# Interface review of a minibinder against a DUF4878 protein

The target was the DUF4878 domain-containing protein from a Planctomycetota bacterium.

Target sequence: MKKLTPLAVLICLLLSCCGSDGGSESPAEAATAFLEAIQDGDQEDIYNSVVRGEAESFQRIDERLDYNRWEDSDIEEFKIGEVTLDGNRAKVSVTITREVEGKDQKTEELVVCVEEKKKWRVLMSASSPSFIPKAKARD

Starting binder sequence: GMEEILEVIKEHKEFYGELAEEPLDELAEQLESGELTVEEAAVKLLQISFEARDKMLDEIEKNDFSEKTKAKFSDKMIELQFKAIYLVFQ

The two are predicted to dock like this:
Amino acid sequence: MKKLTPLAVLICLLLSCCGSDGGSESPAEAATAFLEAIQDGDQEDIYNSVVRGEAESFQRIDERLDYNRWEDSDIEEFKIGEVTLDGNRAKVSVTITREVEGKDQKTEELVVCVEEKKKWRVLMSASSPSFIPKAKARD
Amino acid sequence: GMEEILEVIKEHKEFYGELAEEPLDELAEQLESGELTVEEAAVKLLQISFEARDKMLDEIEKNDFSEKTKAKFSDKMIELQFKAIYLVFQ
Repeated sequence: MKKLTPLAVLICLLLSCCGSDGGSESPAEAATAFLEAIQDGDQEDIYNSVVRGEAESFQRIDERLDYNRWEDSDIEEFKIGEVTLDGNRAKVSVTITREVEGKDQKTEELVVCVEEKKKWRVLMSASSPSFIPKAKARD
Repeated sequence: GMEEILEVIKEHKEFYGELAEEPLDELAEQLESGELTVEEAAVKLLQISFEARDKMLDEIEKNDFSEKTKAKFSDKMIELQFKAIYLVFQ
């Protein structure tokens, strides 16, 4: 077999998931699509906005165990701030407003995006961990 | 670097146990000996992580774990997979 680069192997693994749509024309658009999908609790839109390996991770586990981690969003508002580009990677600063006990709380957080095949997607594993919901145990 | 990958390998072994111990031990040896580069090891770790996750899901479906335990396992599988993905993208 011819030698495969690590990037080529990664692309093959990530492309093995069903679902080929998604991605955005810019990092700001990718972050916006992701945050809007979280606000809406729209599982499919969230998966279309993130790196396919991360989407596949949630899809495989949550489908098998019947979870919807996104149904109770606490993001009330968001504002896209500064975008810092570095090749095929971008750091998007965001201001997130969440309602906590009846009061609005603002935080400065980070959405990291990567460009693959001229489309931008969110890389959650490099973004603020607040965007990764935990599973909710059922009684 | 090598230290980061070895730590994530250790974390996978602690959680998955026998479901992944053999391929993870082999991977660590290949990385420490120089048989694999850091980039090659990260990709192979991601493959092992996906396979271990699927085996764990099979175990969860075969057993009668509490809902609290299943949620906890679910979060841990996501955490480990994201660490492996992060290593590939860094």

All structures and binding effects described here were predicted by computation, not measured.

## Helices 3 and 4 against the target

The first mutant changed binder arginine 53 to proline and leucine 57 to valine, and it underperformed the starting design in silico. Arg53 had formed a salt bridge with target Glu56, which proline lost. Leu57 had lain against target Arg60, Ile61, Arg64 and Leu65, whereas valine reached only Arg64. Proline may also have strained helix 3, but the two effects could not be separated. The start remained the incumbent.

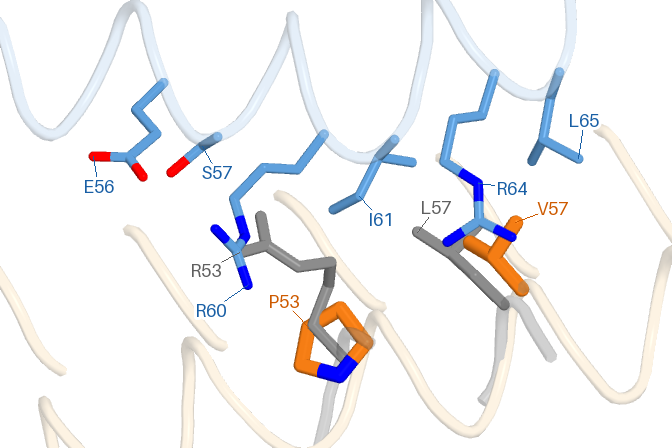
Arginine 53 to proline and leucine 57 to valine, with old side chains gray, new ones orange, and target residues including Glu56, Ile61 and Arg64 blue. In every panel, a dashed line is a polar contact in that particular model; some don't hold up in repeat predictions, and the text doesn't count them.

Changing isoleucine 78 to valine in helix 4 weakened the modelled interaction. Isoleucine had touched target Ser57, Phe58 and Ile61, while valine, one carbon smaller, kept only Phe58. The position appeared to need that extra reach.

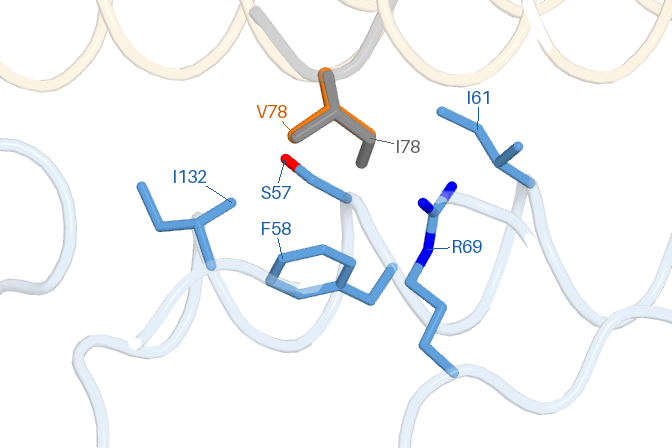
Isoleucine 78 to valine, beside target Ser57, Phe58 and Ile61.

Glutamate 40 to valine with isoleucine 78 to glutamine came out far behind in the prediction. Neither residue at position 40 made a lasting target contact. Gln78 still reached target Phe58 and Ile61 and hydrogen-bonded to Ser57, so burying a polar amide among hydrophobic groups was a plausible cost, though Val40 may have contributed.

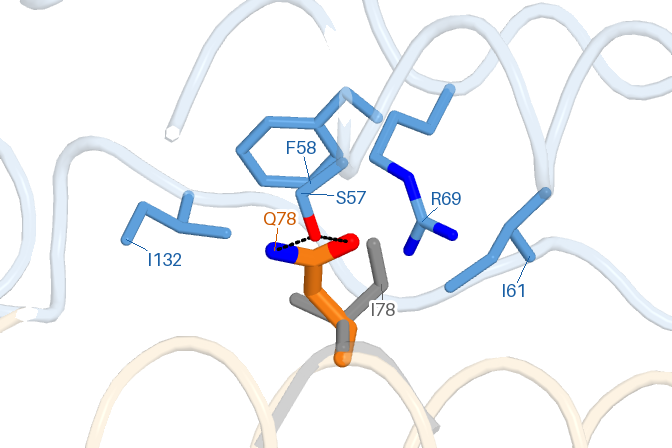
Isoleucine 78 to glutamine, with target Ser57, Phe58 and Ile61.

A mutant carrying phenylalanine 82 to serine and phenylalanine 89 to aspartate scored below the incumbent. Phe82 had covered target Glu54, Phe58, Met124, Ser125 and Ile132, but serine offered only a hydrogen bond to Ser125. Asp89 kept target Leu123 and formed a salt bridge with target Arg89, while giving up Val51, Val114 and Glu116. The polar bonds apparently did not make up for two lost rings.

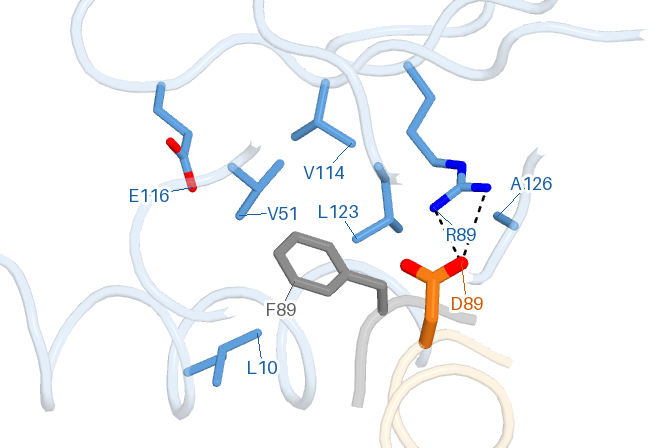
Phenylalanine 89 to aspartate, among target Val51, Arg89, Val114 and Leu123.

Serine 74 to alanine with aspartate 75 to asparagine outperformed the incumbent in silico. Ala74 stayed against target Tyr67 but lost serine's hydrogen bond to Arg69. Asn75 replaced a salt bridge to that arginine with a hydrogen bond, kept its bond to the backbone of target Ala135 and added packing there. Binder Ile60 also met target Leu65. Closer packing may have outweighed the lost charge pair, and both mutations were carried forward.

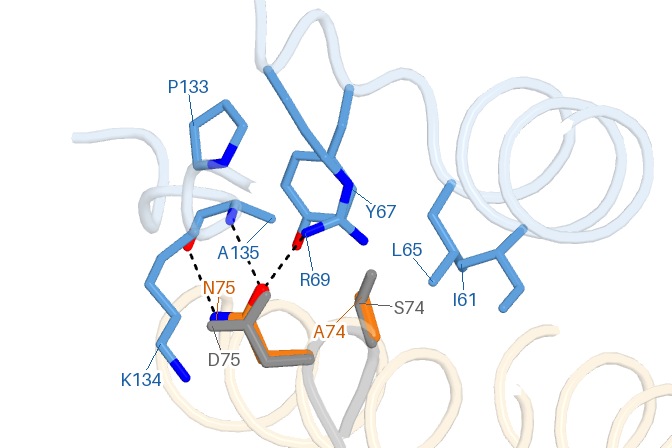
Serine 74 to alanine and aspartate 75 to asparagine, near target Tyr67, Arg69 and Ala135.

## The acidic face of helix 3 and the aromatic face of helix 4

With aspartate 58 to tryptophan and phenylalanine 82 to aspartate, the modelled interaction got weaker. Trp58 gave up a salt bridge to target Arg64 and found no steady partner. Asp82 retained only Ser125 from the ring's target contacts and sat near target Glu54, where like charges probably repelled.

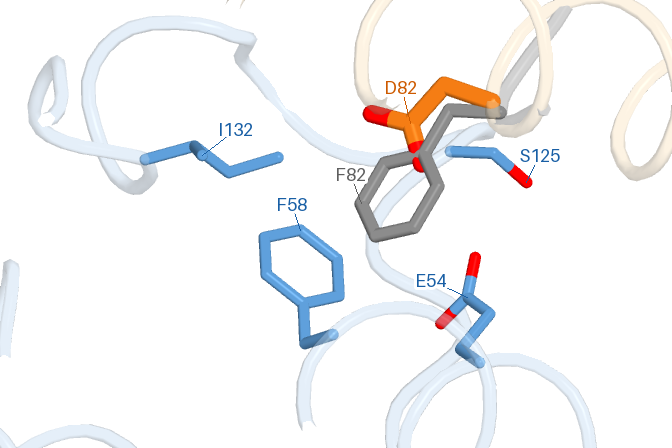
Phenylalanine 82 to aspartate near target Glu54 and Ser125, with the old binder overlaid on the new pose.

Tyrosine 86 to alanine scored about level with the incumbent and was not kept. Tyrosine had rested on target Ser125 and Ala126, while alanine only grazed Ser125. This ring therefore seemed to contribute little.

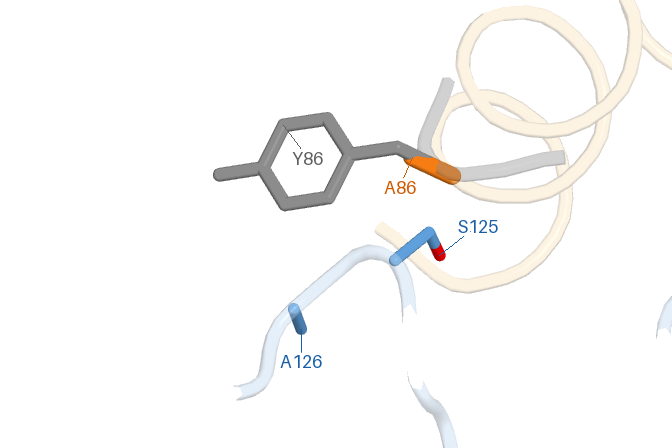
Tyrosine 86 to alanine, beside target Ser125 and Ala126.

The mutant combining aspartate 54 to alanine and methionine 77 to tyrosine scored far below the incumbent. Asp54 had paired with target Arg60, and Met77 had leaned on target Ile61. The mutant could not be placed reliably on the target, so its contacts were unknown, and a lost salt bridge or crowding by tyrosine remained conjecture.

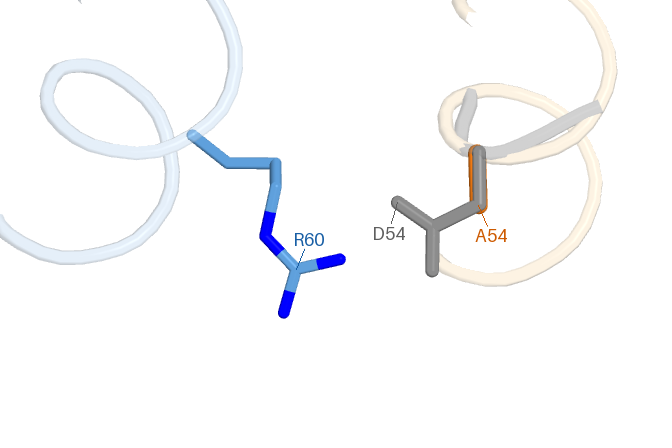
Aspartate 54 to alanine near target Arg60, with the mutant overlaid on the earlier pose.

Glutamine 81 to methionine together with phenylalanine 82 to tyrosine underperformed by a wide margin in silico. Met81 traded a hydrogen bond to target Ser57 for packing against Ser57, Phe58 and Ile61. Tyr82 kept the ring's target partners except Glu54, while binder Ile78, Tyr86 and Phe89 each lost some packing. The substitutions may have disturbed the seating of helix 4, although the contacts hardly explained so large a drop.

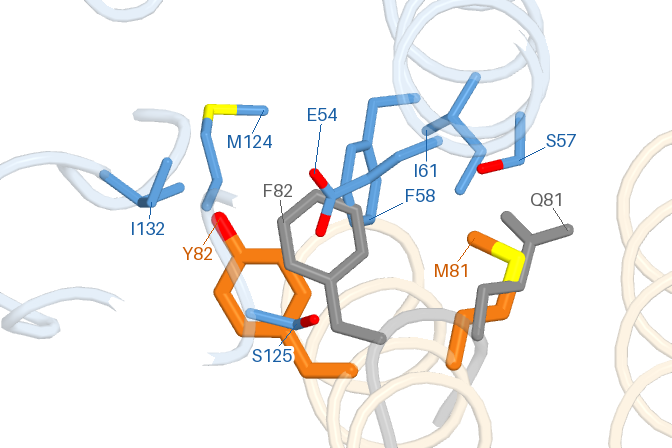
Glutamine 81 to methionine and phenylalanine 82 to tyrosine, with target Glu54, Ser57, Phe58 and Ser125.

Changing aspartate 58 to leucine left the modelled interaction essentially unchanged, and the incumbent stayed. Leucine merely brushed target Arg64, so the former salt bridge looked dispensable, perhaps because binder Glu61 also paired with that arginine. This pointed toward position 82 as the likelier cost in the earlier Trp58 and Asp82 mutant.

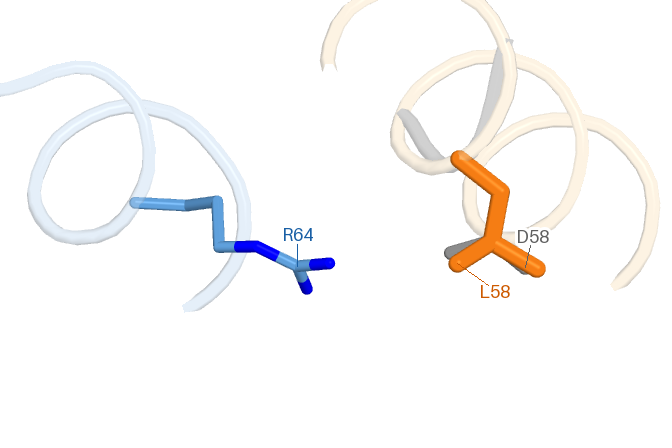
Aspartate 58 to leucine beside target Arg64, with the old binder overlaid on the new pose.

Alanine 74 to serine with tyrosine 86 to lysine fell far behind in the prediction. Ser74 regained its hydrogen bond to target Arg69, but binder Ile60 left target Leu65, and packing on target Ala137 and Arg138 disappeared. Lys86 kept target Ser125 and lost Ala126. Since alanine had been tolerated at 86, the serine or the new positive charge seemed more suspect than the missing ring.

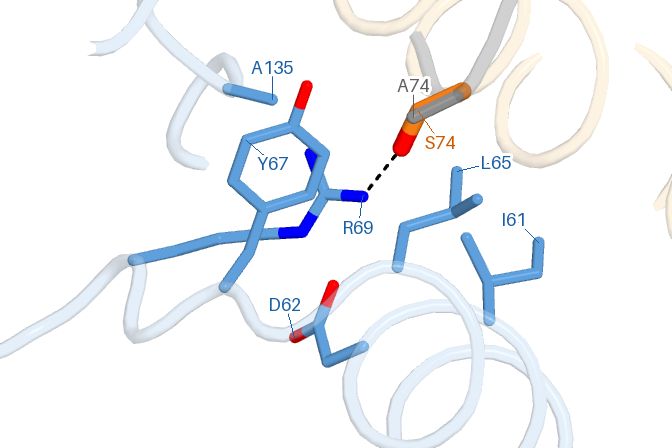
Alanine 74 to serine, near target Leu65, Tyr67 and Arg69.

The modelled interaction became much weaker with methionine 77 to phenylalanine and phenylalanine 82 to asparagine. Phe77 touched target Ile61 as methionine had, whereas Asn82 held only target Ser125. Salt bridges to target Glu56 and Arg138 also vanished. Uncovering the hydrophobic patch under position 82 was a likely cost, though added bulk at 77 could have mattered too.

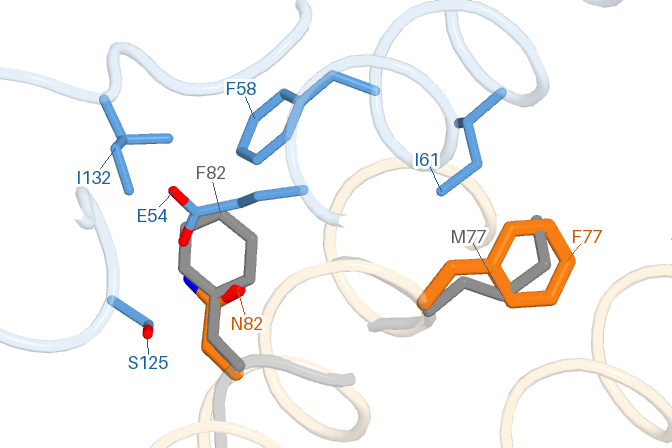
Methionine 77 to phenylalanine and phenylalanine 82 to asparagine near target Phe58, Ile61 and Ser125, with the old binder overlaid on the new pose.

Aspartate 54 to arginine plus phenylalanine 82 to arginine scored far below the incumbent. Arg54 lost the salt bridge to target Arg60 and gained no stable contact. Arg82 reached target Ser125 and Ile132 but not Glu54, Phe58 or Met124, suggesting that a long charged chain substituted poorly for a flat ring.

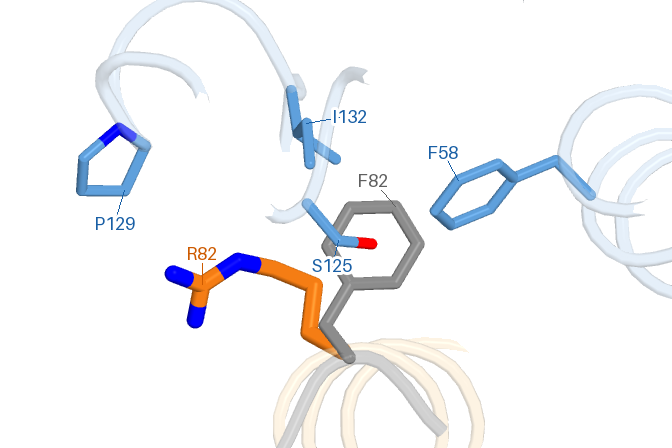
Phenylalanine 82 to arginine near target Phe58, Ser125 and Ile132, with the old binder overlaid on the new pose.

## The interface edges and the area around target Ser57

Phenylalanine 50 to isoleucine with glutamate 67 to arginine came out roughly even in the prediction and was not retained. Ile50 lost only faint contacts with target Gly53, Glu56 and Ser57. Binder Arg67 abandoned the salt bridge to target Arg138, instead bonding to the backbone of target Leu65 and Asp66 and lying against target Tyr67. One set of loop contacts may have offset the other.

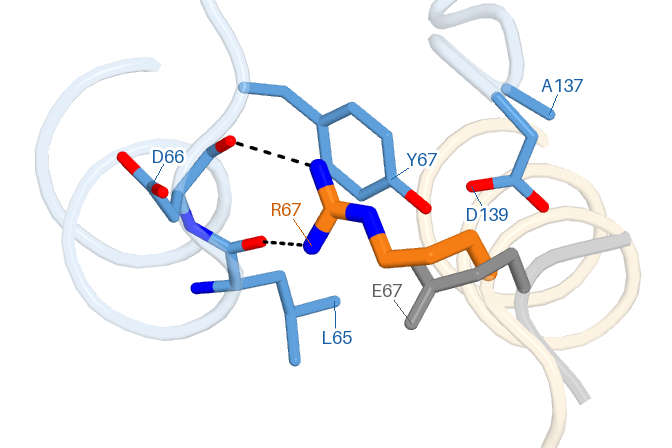
Glutamate 67 to arginine beside target Leu65, Asp66 and Tyr67, with the old binder overlaid on the new pose.

Leucine 46 to alanine, in helix 3, scored above the incumbent and replaced it. Leucine had made no persistent target contact, and alanine only skimmed target Leu10. The contacts did not explain the gain, though a smaller side chain may have left room for the target's N-terminal segment.

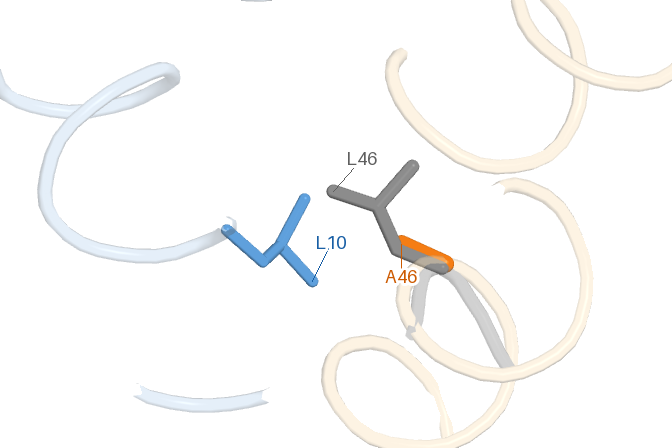
Leucine 46 to alanine near target Leu10, with the old binder overlaid on the new pose.

Glutamine 47 to phenylalanine with glutamine 81 to asparagine came out ahead in the prediction, giving a new incumbent. Phe47 had no steady partner where glutamine had grazed target Leu10. Gln81 had only lightly touched target Ser57 and Ile61 in the preceding design, whereas Asn81 both packed against Ser57 and hydrogen-bonded to it. The shorter amide may have fitted better, but neither mutation was tested alone.

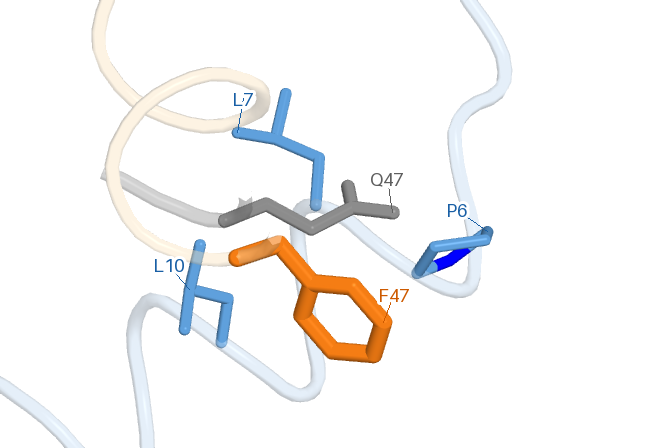
Glutamine 47 to phenylalanine, near target Pro6, Leu7 and Leu10.

Alanine 74 to serine combined with asparagine 81 to glutamine underperformed heavily in silico. Gln81 kept the hydrogen bond to target Ser57 without the packing. Ser74 again bonded to target Arg69, and packing on target Leu65, Ala137 and Arg138 again disappeared. The repetition cast suspicion on serine, although both reversions came with another mutation.

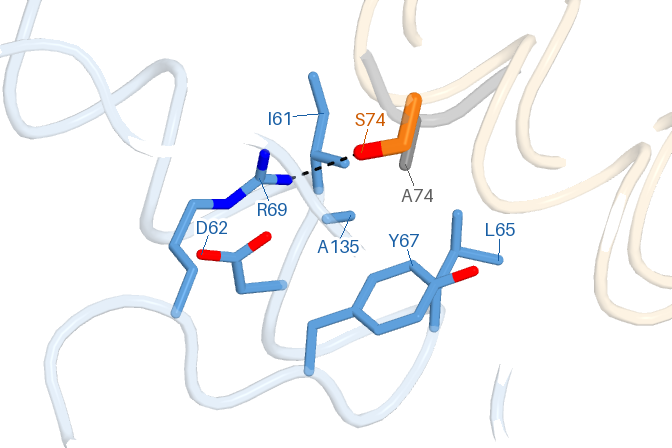
Alanine 74 to serine, with target Leu65, Tyr67 and Arg69.

Glutamate 40 to methionine with phenylalanine 47 to glutamate scored about the same as the incumbent, which was kept. Met40 lost glutamate's contact with target Leu4, and neither residue at 47 engaged the target consistently. This tolerance hinted that Asn81 had mattered more than Phe47 when they arrived together.

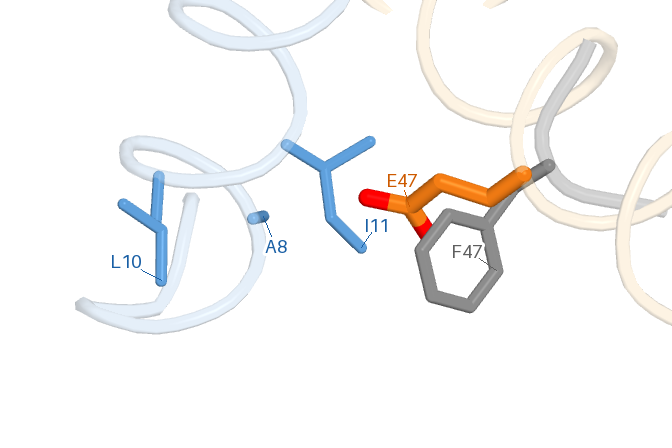
Phenylalanine 47 to glutamate, near target Ala8, Leu10 and Ile11.

## The interface as a whole

The best design scored far above the start in the prediction. It carried leucine 46 to alanine, glutamine 47 to phenylalanine, serine 74 to alanine, aspartate 75 to asparagine and glutamine 81 to asparagine.

Final binder sequence: GMEEILEVIKEHKEFYGELAEEPLDELAEQLESGELTVEEAAVKLAFISFEARDKMLDEIEKNDFSEKTKAKFANKMIELNFKAIYLVFQ

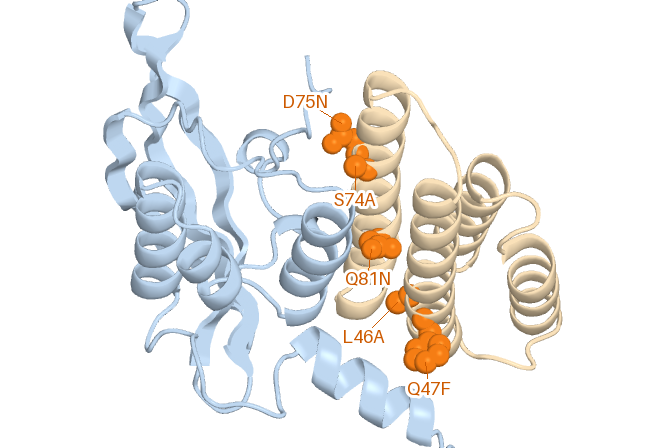
The final complex, with the target pale blue, the binder pale orange and side chains that differ from the start as orange spheres.

The predictions favored a hydrophobic face on binder helix 4: isoleucine at 78 against target Ser57, Phe58 and Ile61, and phenylalanine at 82 across target Phe58, Met124 and Ile132. Every replacement of Phe82 fell behind, though always alongside a second mutation. Paired mutations likewise supported keeping binder Leu57, Met77 and Phe89 for packing, and Asp54 opposite target Arg60.

Around that core, the models preferred small or neutral binder residues: alanine at 46 and 74, and asparagine at 75 and 81 for hydrogen bonds to the target. Binder positions 40, 47, 50, 58, 67 and 86 each tolerated at least one substitution. The predictions argued against shortening Ile78 or making it polar and, less directly, against proline at 53, serine at 74, aromatic bulk at 77, and trading the rings at 82 and 89 for polar contacts.